# Substitutions in a minibinder against a DUF1877 protein

The target is a DUF1877 domain-containing protein from Pseudonocardiaceae.

Target sequence: MWRHPAEGGGGCDLDTVSPMGMTLGYVEVTPQQLDGVLNDGEKAEELYDEIASEDDALNGFVEKAWDGLQYLLDRAGVDVDLRMDGEPIDYDGEEYTGFDADLVRSIADALDAAPFEKLAAHYDPADMMARNVYPGIWDSHAEDELEYLRENYDTLRTFFATAARNGNAALGCFSF

Starting binder sequence: PETPEERSKFDNKIEYLKLLLQMYANSSGKKRKRLKKMIYKNARKLHEEFPDSEELLRLIEVIEEVAP

Predicted complex (target, then binder):
């Protein structure tokens, strides 16, 4: 099995010392945990970081794929908005968003009805470049970037399906 | 911004504002209204942090013209 030593490191601070652009992630929280942070961005950050740092935690970190996935979701008619769904919780340099259990279930159902092949039918790197779909990488290695979208979509689907099965909520973090 | 770290944070927030404006231009209905609120909220926060930034003041003028 081939391995990358730098990828196997346990540190989780690489993104904080390198301004790598705009990323999106989610963690699973109980409804009670969500209620405890809806009005307190510092508490939301602490909760997110605590859960995201655990090895066995369910997370939906989709990196920079969020806008490419949104482009595909929109064109496939899937009623999920990765940036605008949920309840915003402000914090400096990051945006936290609360997703109650009903919303998690609704998103999970919408994603379950939309396998990646349904999204992939709308993949159009030239149009994505023309519309400035973030991060503007679509026309250089189009097949590699489609696979990047697939991998992150699978992460997203698995996250929401699992959280919904557990009757849980979610806490989203948009980092910029 | 005075330090490299402050400059980096400022630049990221400027780029985010520009992204929100692009999303606003492509939006309608409830999404457009929410994006407008996000744009002004983020612009005001950044202005409070860097009240004398000419770059931000120019962007605020654009914001007020595009999303009045």
């Amino acid at each position: 099995m081939w391995r990358h030593p730098a990828e196997g490191g346990g540190g989780c601070d690489l993104d904080t010392v390198s301004p790598m652009g705009m990323t999106l992630g989610y963690v699973e929280v109980t409804p009670q945990q969500l209620d405890g942070v809806l009005n307190d961005g510092e508490k939301a950050e602490e909760l997110y970081d605590e859960i995201a740092s655990e090895d066995d935690a369910l997370n939906g970190f989709v990196e920079k794929a969020w806008d490419g996935l949104q482009y595909l979701l929109d064109r496939a008619g899937v009623d999920v908005d990765l940036r605008m769904d949920g309840e915003p919780i402000d914090y400096d340099g990051e945006e936290y968003t609360g997703f109650d259990a009903d919303l998690v279930r609704s998103i999970a159902d919408a994603l379950d009805a939309a396998p990646f092949e349904k999204l992939a039918a709308h993949y159009d790197p030239a149009d994505m470049m023309a519309r400035n779909v973030y991060p503007g990488i679509w026309d250089s290695h189009a097949e590699d970037e489609l696979e990047y979208l697939r991998e992150n979509y699978d992460t997203l689907r698995t996250f929401f399906a699992t959280a919904a099965r557990n009757g849980n909520a979610a806490l989203g973090c948009f980092s910029f | 911004p005075e330090t490299p770290e402050e400059r980096s944070k400022f630049d990221n927030k400027i780029e985010y504002l520009k992204l929100l404006l692009q999303m606003y231009a492509n939006s309608s209905g409830k999404k457009r209204k929410r994006l407008k609120k996000m744009i002004y909220k983020n612009a005001r926060k950044l202005h409070e942090e860097f009240p004398d930034s000419e770059e931000l003041l120019r962007l605020i003028e654009v914001i007020e013209e595009v999303a009045p």

Nothing here has been measured in an assay: every structure and every effect on binding is a model's prediction.

## 1. Positions 9 and 22

Changing binder lysine 9 to tyrosine and glutamine 22 to arginine, both in helix 1, is predicted to be beneficial. Gln22 rests against target Asn132, whereas Arg22 hydrogen-bonds to that residue's backbone and forms a salt bridge with target Asp67. Position 9 has no stable target partner before or after. Elsewhere, binder Lys41 and Lys45 gain hydrogen bonds to the target backbone at Tyr91 and Asp92, respectively.

Arginine's long, positively charged side chain plausibly explains the gain, but this step does not separate the two substitutions. Both enter the baseline, the best design so far.

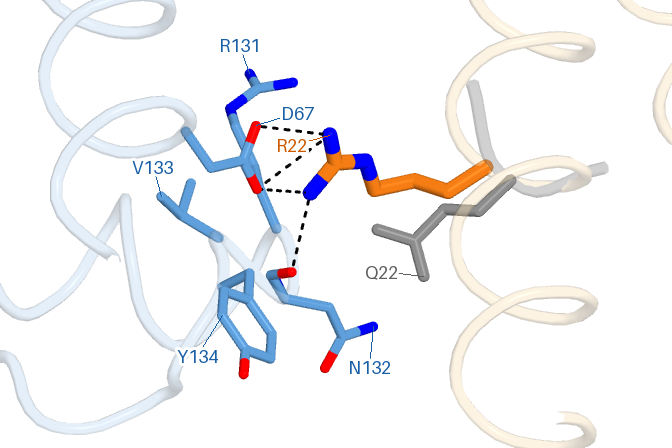
Binder glutamine 22 (old side chain, gray) to arginine (new side chain, orange), with target residues including Asp67 and Asn132 in blue. Only one of the repeated predictions is pictured each time, with dashes for its possible hydrogen bonds; a bond that most other predictions lack is treated as absent in the text.

## 2. Position 8

Binder serine 8 to valine, in helix 1, is predicted to be neutral. Neither side chain holds a lasting contact with the target, so the added hydrophobic surface seems to go unused. The baseline keeps serine.

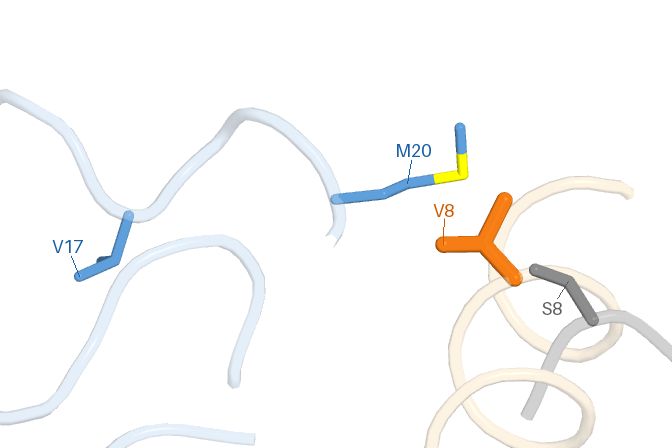
Binder serine 8 to valine, with target Val17 and Met20.

## 3. Position 8

Binder serine 8 to arginine leaves the score about level. The longer side chain only grazes target Val17 and Ser18, apparently too lightly to matter, and the baseline stands.

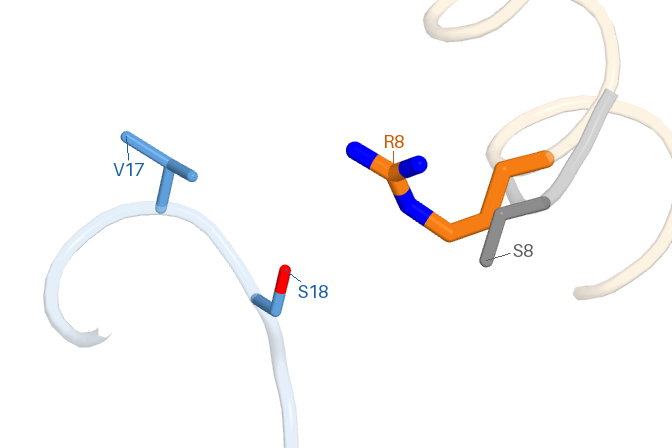
Binder serine 8 to arginine, with target Val17 and Ser18.

## 4. Position 18

Binder lysine 18 to histidine, in helix 1, gives a predicted gain. A flexible cation becomes a compact, mostly uncharged ring, but neither steadily engages the target, so the contacts leave this result unexplained. His18 joins the baseline.

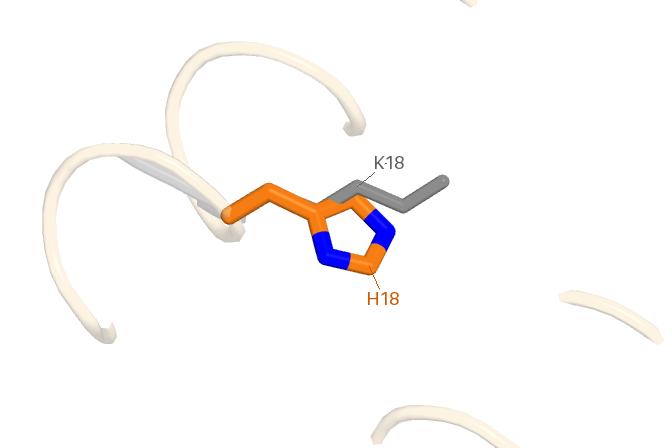
Binder lysine 18 to histidine, with no target residue near enough to draw.

## 5. Positions 15 and 23

Binder glutamate 15 to tyrosine together with methionine 23 to tyrosine is predicted to be strongly deleterious. In helix 1, Tyr15 retains the contact with target Met22 and adds target Tyr134. Tyr23 stays against target Arg83 and hydrogen-bonds to target Asp67, but gives up methionine's packing with target Met84.

The binder shifts, and its Arg22 loses the hydrogen bond to target Asn132. The bulky rings may disturb the fit despite their new contacts, though neither can be blamed alone. Neither is kept.

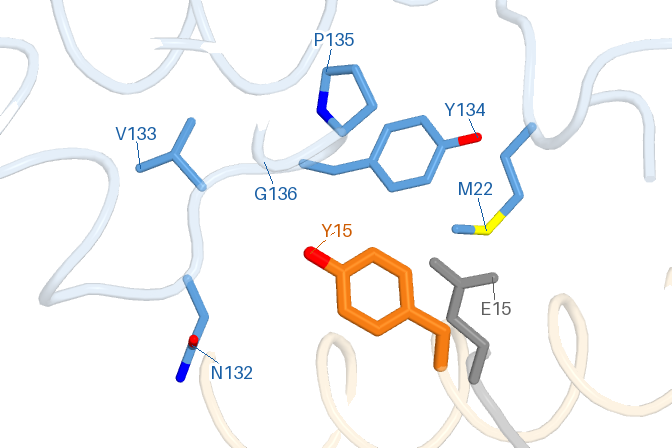
Binder glutamate 15 to tyrosine, with target residues including Met22 and Tyr134.

## 6. Position 23

Binder methionine 23 to glutamine is inferior to the baseline by the score. Met23 lies against target Arg83 and Met84, while Gln23 exchanges that packing for a hydrogen bond to Arg83. The side chains are similar in length, which suggests that nonpolar contact is worth more here than a polar bond. Methionine stays.

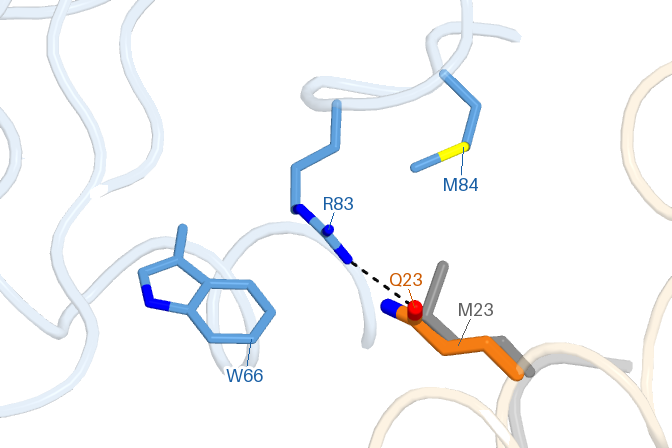
Binder methionine 23 to glutamine, with target Trp66, Arg83 and Met84.

## 7. Positions 15 and 22

Binder glutamate 15 to asparagine, combined with arginine 22 to aspartate, brings a large predicted loss. Asn15 scarcely reaches target Met22, against which glutamate packs. Asp22 forfeits the salt bridge to target Asp67 and the hydrogen bond to target Asn132.

An acid can neither pair by charge with Asp67 nor, when ionized, donate to a backbone carbonyl. That mismatch is a likely contributor, although both substitutions may count. The baseline is unchanged.

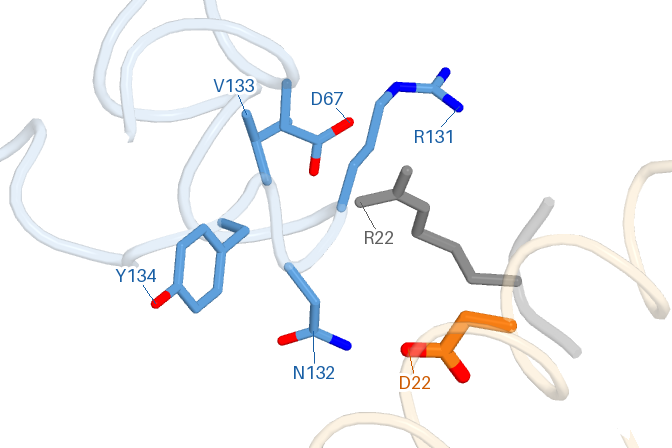
Binder arginine 22 to aspartate, with target residues including Asp67 and Asn132.

## 8. Position 22

Binder arginine 22 to tyrosine is far inferior by the score. Tyr22 leans on target Arg131 and hydrogen-bonds to its backbone, but arginine's links to target Asp67 and Asn132 vanish, and the binder moves. This step isolates position 22, and it suggests that a neutral donor cannot replace the charge pair. Arg22 is retained.

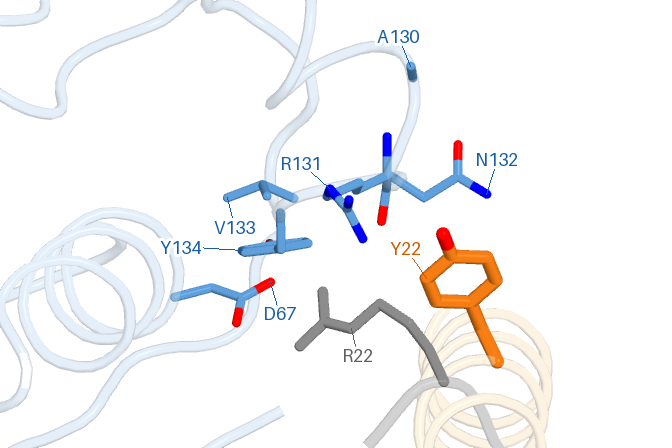
Binder arginine 22 to tyrosine, with target residues including Asp67, Arg131 and Asn132.

## 9. Position 35

Binder leucine 35 to phenylalanine, in helix 2, is predicted to be highly deleterious. Both side chains touch target Met84. The difference appears at binder Met23, which leaves target Arg83 and Met84 for target Trp66. The larger, rigid ring probably crowds the cluster around Met84: a substitution can preserve its own contact while spoiling a neighbor's. Leucine remains.

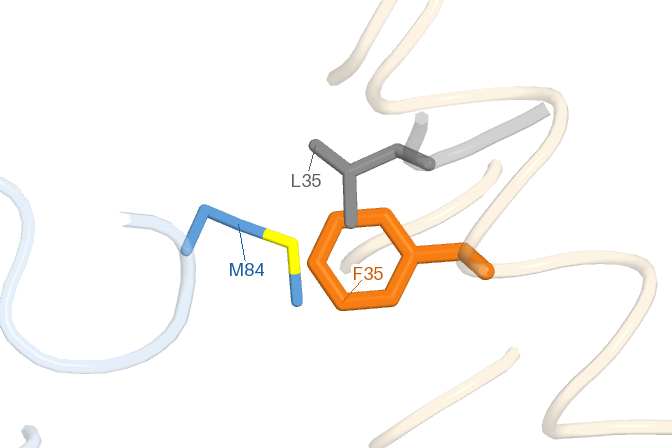
Binder leucine 35 to phenylalanine, with target Met84.

## 10. Positions 16 and 45

Binder tyrosine 16 to leucine plus lysine 45 to arginine produces a large predicted loss. Tyr16, in helix 1, nestles among target Met22, Glu95, Phe174 and Phe176 and hydrogen-bonds to target Arg83 and Glu95. Leucine keeps only the Met22 and Phe176 contacts.

In helix 2, Arg45 preserves the backbone hydrogen bond to target Asp92 and adds a salt bridge there. However, the binder shifts and its Lys41 loses the salt bridge to target Asp90. Removing tyrosine is the likelier cause, though it is not isolated here. Both substitutions are dropped.

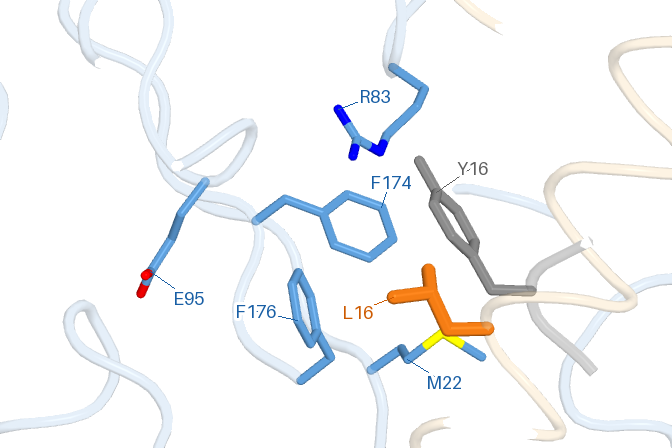
Binder tyrosine 16 to leucine, with target Met22, Arg83, Glu95, Phe174 and Phe176.

## 11. Position 34

Binder arginine 34 to tryptophan, in helix 2, is far inferior to the baseline by the score. Trp34 still lies against target Met84 and Pro88, but lacks arginine's hydrogen bond to the Met84 backbone. The site seems to suit a flexible chain that packs along its length and donates a hydrogen bond at its tip. The baseline keeps Arg34.

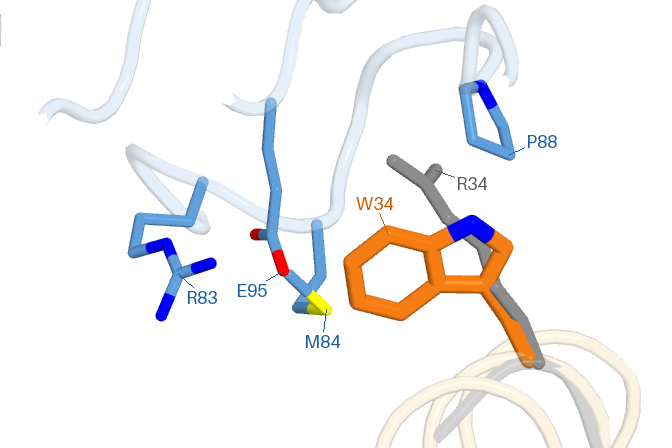
Binder arginine 34 to tryptophan, with the old binder superposed on the new pose beside target Arg83, Met84, Pro88 and Glu95.

## 12. Position 16

Binder tyrosine 16 to isoleucine is predicted to be strongly deleterious. Of tyrosine's partners, Ile16 holds only target Phe176. The binder repositions, separating its Glu15 from target Met22 and its Met23 from target Met84. Since a lone substitution does all this, the ring and hydroxyl probably help seat the whole helix. Tyr16 stays.

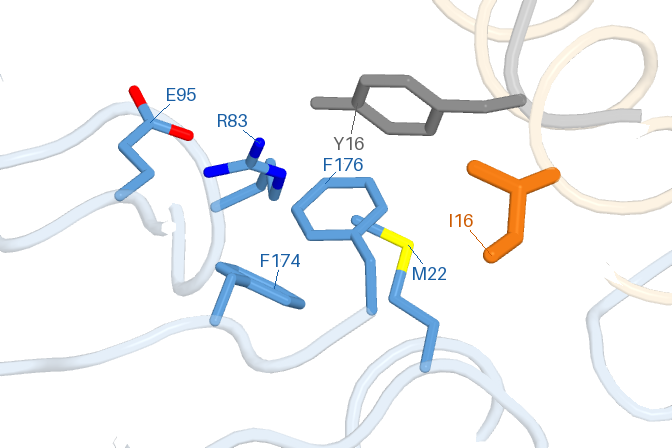
Binder tyrosine 16 to isoleucine, with target Met22, Arg83, Glu95, Phe174 and Phe176.

## 13. Position 16

Binder tyrosine 16 to valine gives a large predicted loss. Val16 touches target Met22 and Phe176, but misses target Phe174 and the hydrogen bonds to target Arg83 and Glu95, and the binder again moves. Taken together, leucine, isoleucine and valine suggest that hydrophobicity alone is insufficient here, without showing whether the ring or the hydroxyl matters more. The baseline holds.

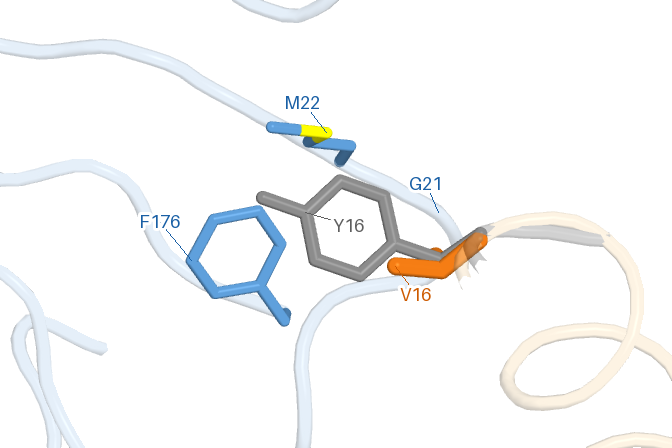
Binder tyrosine 16 to valine, with the old binder superposed on the new pose beside target Gly21, Met22 and Phe176.

## 14. Position 42

Binder asparagine 42 to histidine, in helix 2, is predicted to be neutral. Asn42 merely brushes target Glu95 and Phe176, while His42 hydrogen-bonds to the former and packs against the latter. The cost of stripping water from polar groups may offset these additions, but the contacts alone do not account for the result. Asparagine is kept.

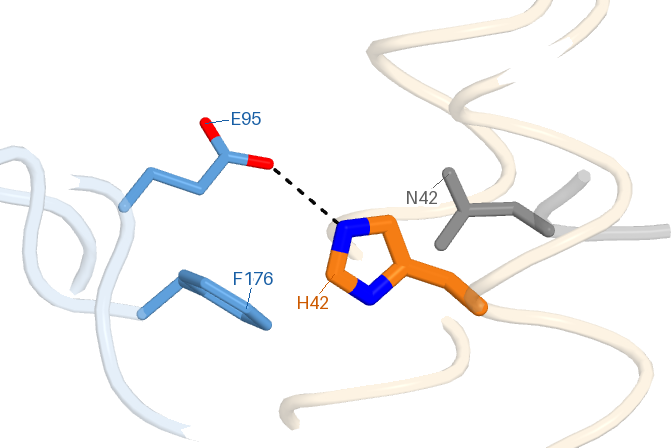
Binder asparagine 42 to histidine, with target Glu95 and Phe176.

## 15. Positions 15 and 41

Binder glutamate 15 to aspartate with lysine 41 to methionine is inferior by the score. The shorter Asp15 nearly loses touch with target Met22. In helix 2, uncharged Met41 gives up the salt bridge to target Asp90 and finds no other partner, while binder Lys45 loses its hydrogen bond to target Asp92. Either substitution could be responsible, and neither is carried forward.

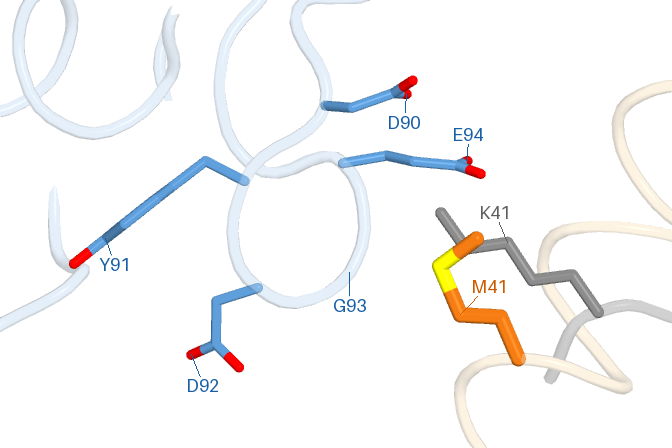
Binder lysine 41 to methionine, with target residues including Asp90, Tyr91 and Asp92.

## 16. Position 12

Binder asparagine 12 to glutamine, in helix 1, is predicted to be beneficial. Asn12 has no persistent target contact in the baseline, whereas Gln12 settles against target Gly21 and Met22. An extra methylene apparently lets the same amide chemistry reach this loop. New contacts from binder Glu6 to target Leu14 and from binder Glu64 to target Trp2 may also contribute. Gln12 enters the baseline.

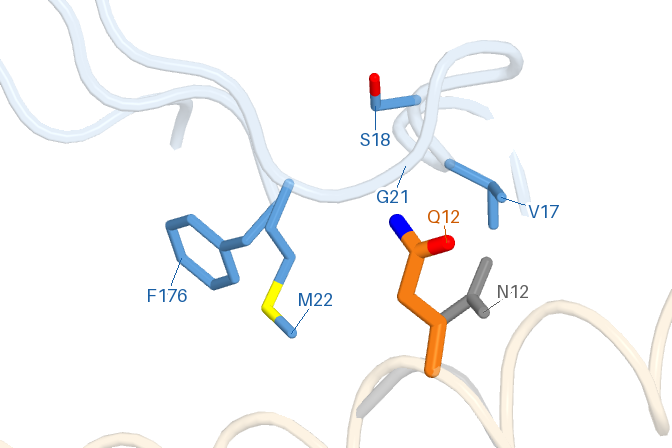
Binder asparagine 12 to glutamine, with the old binder superposed on the new pose beside target residues including Gly21 and Met22.

## 17. Positions 12 and 15

Binder glutamine 12 to glutamate and glutamate 15 to asparagine together yield a predicted loss. Glu12 lets go of target Gly21 and Met22 despite matching glutamine in length, perhaps because a carboxylate prefers water. Asn15 only skims target Met22, where Glu15 packs against both it and target Tyr134. The effects cannot be separated, and the baseline is retained.

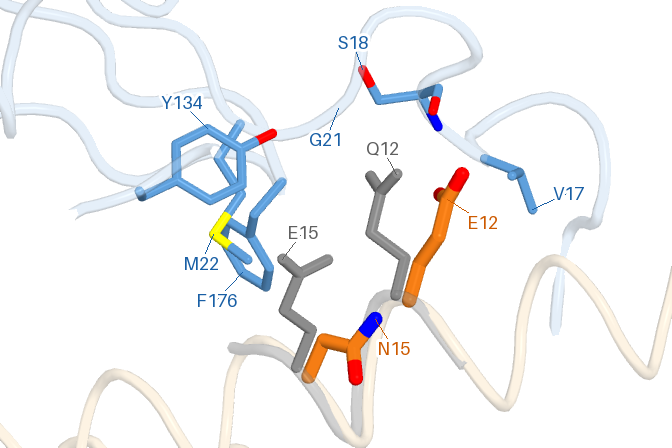
Binder glutamine 12 to glutamate and glutamate 15 to asparagine, with target residues including Gly21, Met22 and Tyr134.

## 18. Positions 38 and 64

Binder methionine 38 to glutamine alongside glutamate 64 to phenylalanine is predicted to be deleterious. In helix 2, Gln38 trades packing against target Met84 for a hydrogen bond to target Glu95. In helix 3, Phe64 loses glutamate's hydrogen bond and packing with target Trp2.

Binder Lys31 and Arg34 gain polar contacts, but binder Glu6 and Ala43 come away from target Leu14 and Trp2. Lost packing may outweigh the new bonds, though the share of each substitution is unknown. Neither is adopted.

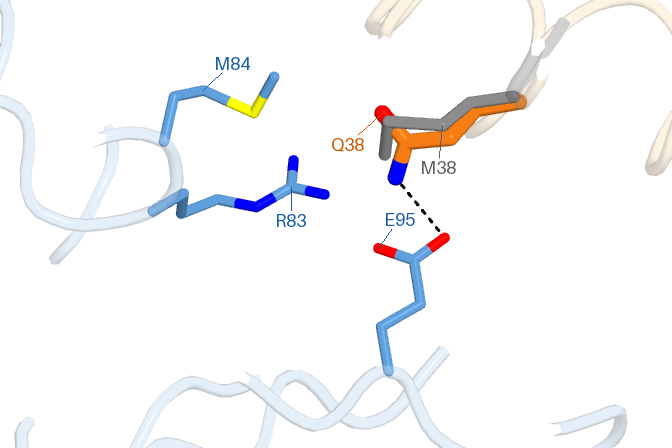
Binder methionine 38 to glutamine, with target Arg83, Met84 and Glu95.

## The resulting design

The best design overall is the baseline from step 16. It carries lysine 9 to tyrosine, asparagine 12 to glutamine, lysine 18 to histidine and glutamine 22 to arginine. It is far superior to the start by the score, and its interface is predicted with confidence. In this model, binder Tyr9 also rests against target Leu14 and Val17.

Final binder sequence: PETPEERSYFDQKIEYLHLLLRMYANSSGKKRKRLKKMIYKNARKLHEEFPDSEELLRLIEVIEEVAP

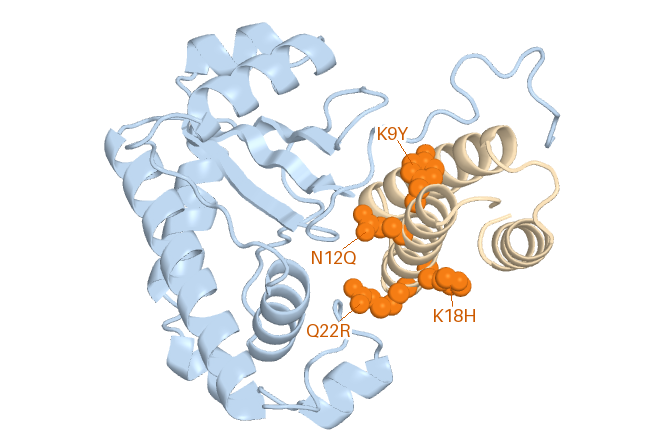
The whole final complex, with the target pale blue, the binder pale orange and the side chains that differ from the start as orange spheres.

## What the target wants from a binder

On binder helix 1, the predictions most clearly favor tyrosine at 16 and arginine at 22. Tyr16 combines aromatic packing among target Met22, Phe174 and Phe176 with hydrogen bonds to target Arg83 and Glu95. Arg22 supplies a positive charge for target Asp67 and a donor for the backbone of target Asn132. Glutamine is favored at binder position 12, where it reaches target Gly21 and Met22.

Around target Met84, the predictions favor nonaromatic side chains that pack closely: binder Met23 and Leu35, along with Arg34 and its hydrogen bond to the target backbone. Keeping binder Glu15, Met38, Lys41 and Glu64 also looks preferable, although these are altered only in paired substitutions. Binder His18 is favored for no evident interface reason, while positions 8 and 42 tolerate the replacements tried without benefit.

The predictions disfavor aliphatic residues at binder position 16, loss of the cation at 22, bulky rings at 34 or 35, and trading packing against target Met84 for a hydrogen bond. Several inferior designs make new contacts, so each addition needs weighing against what it displaces.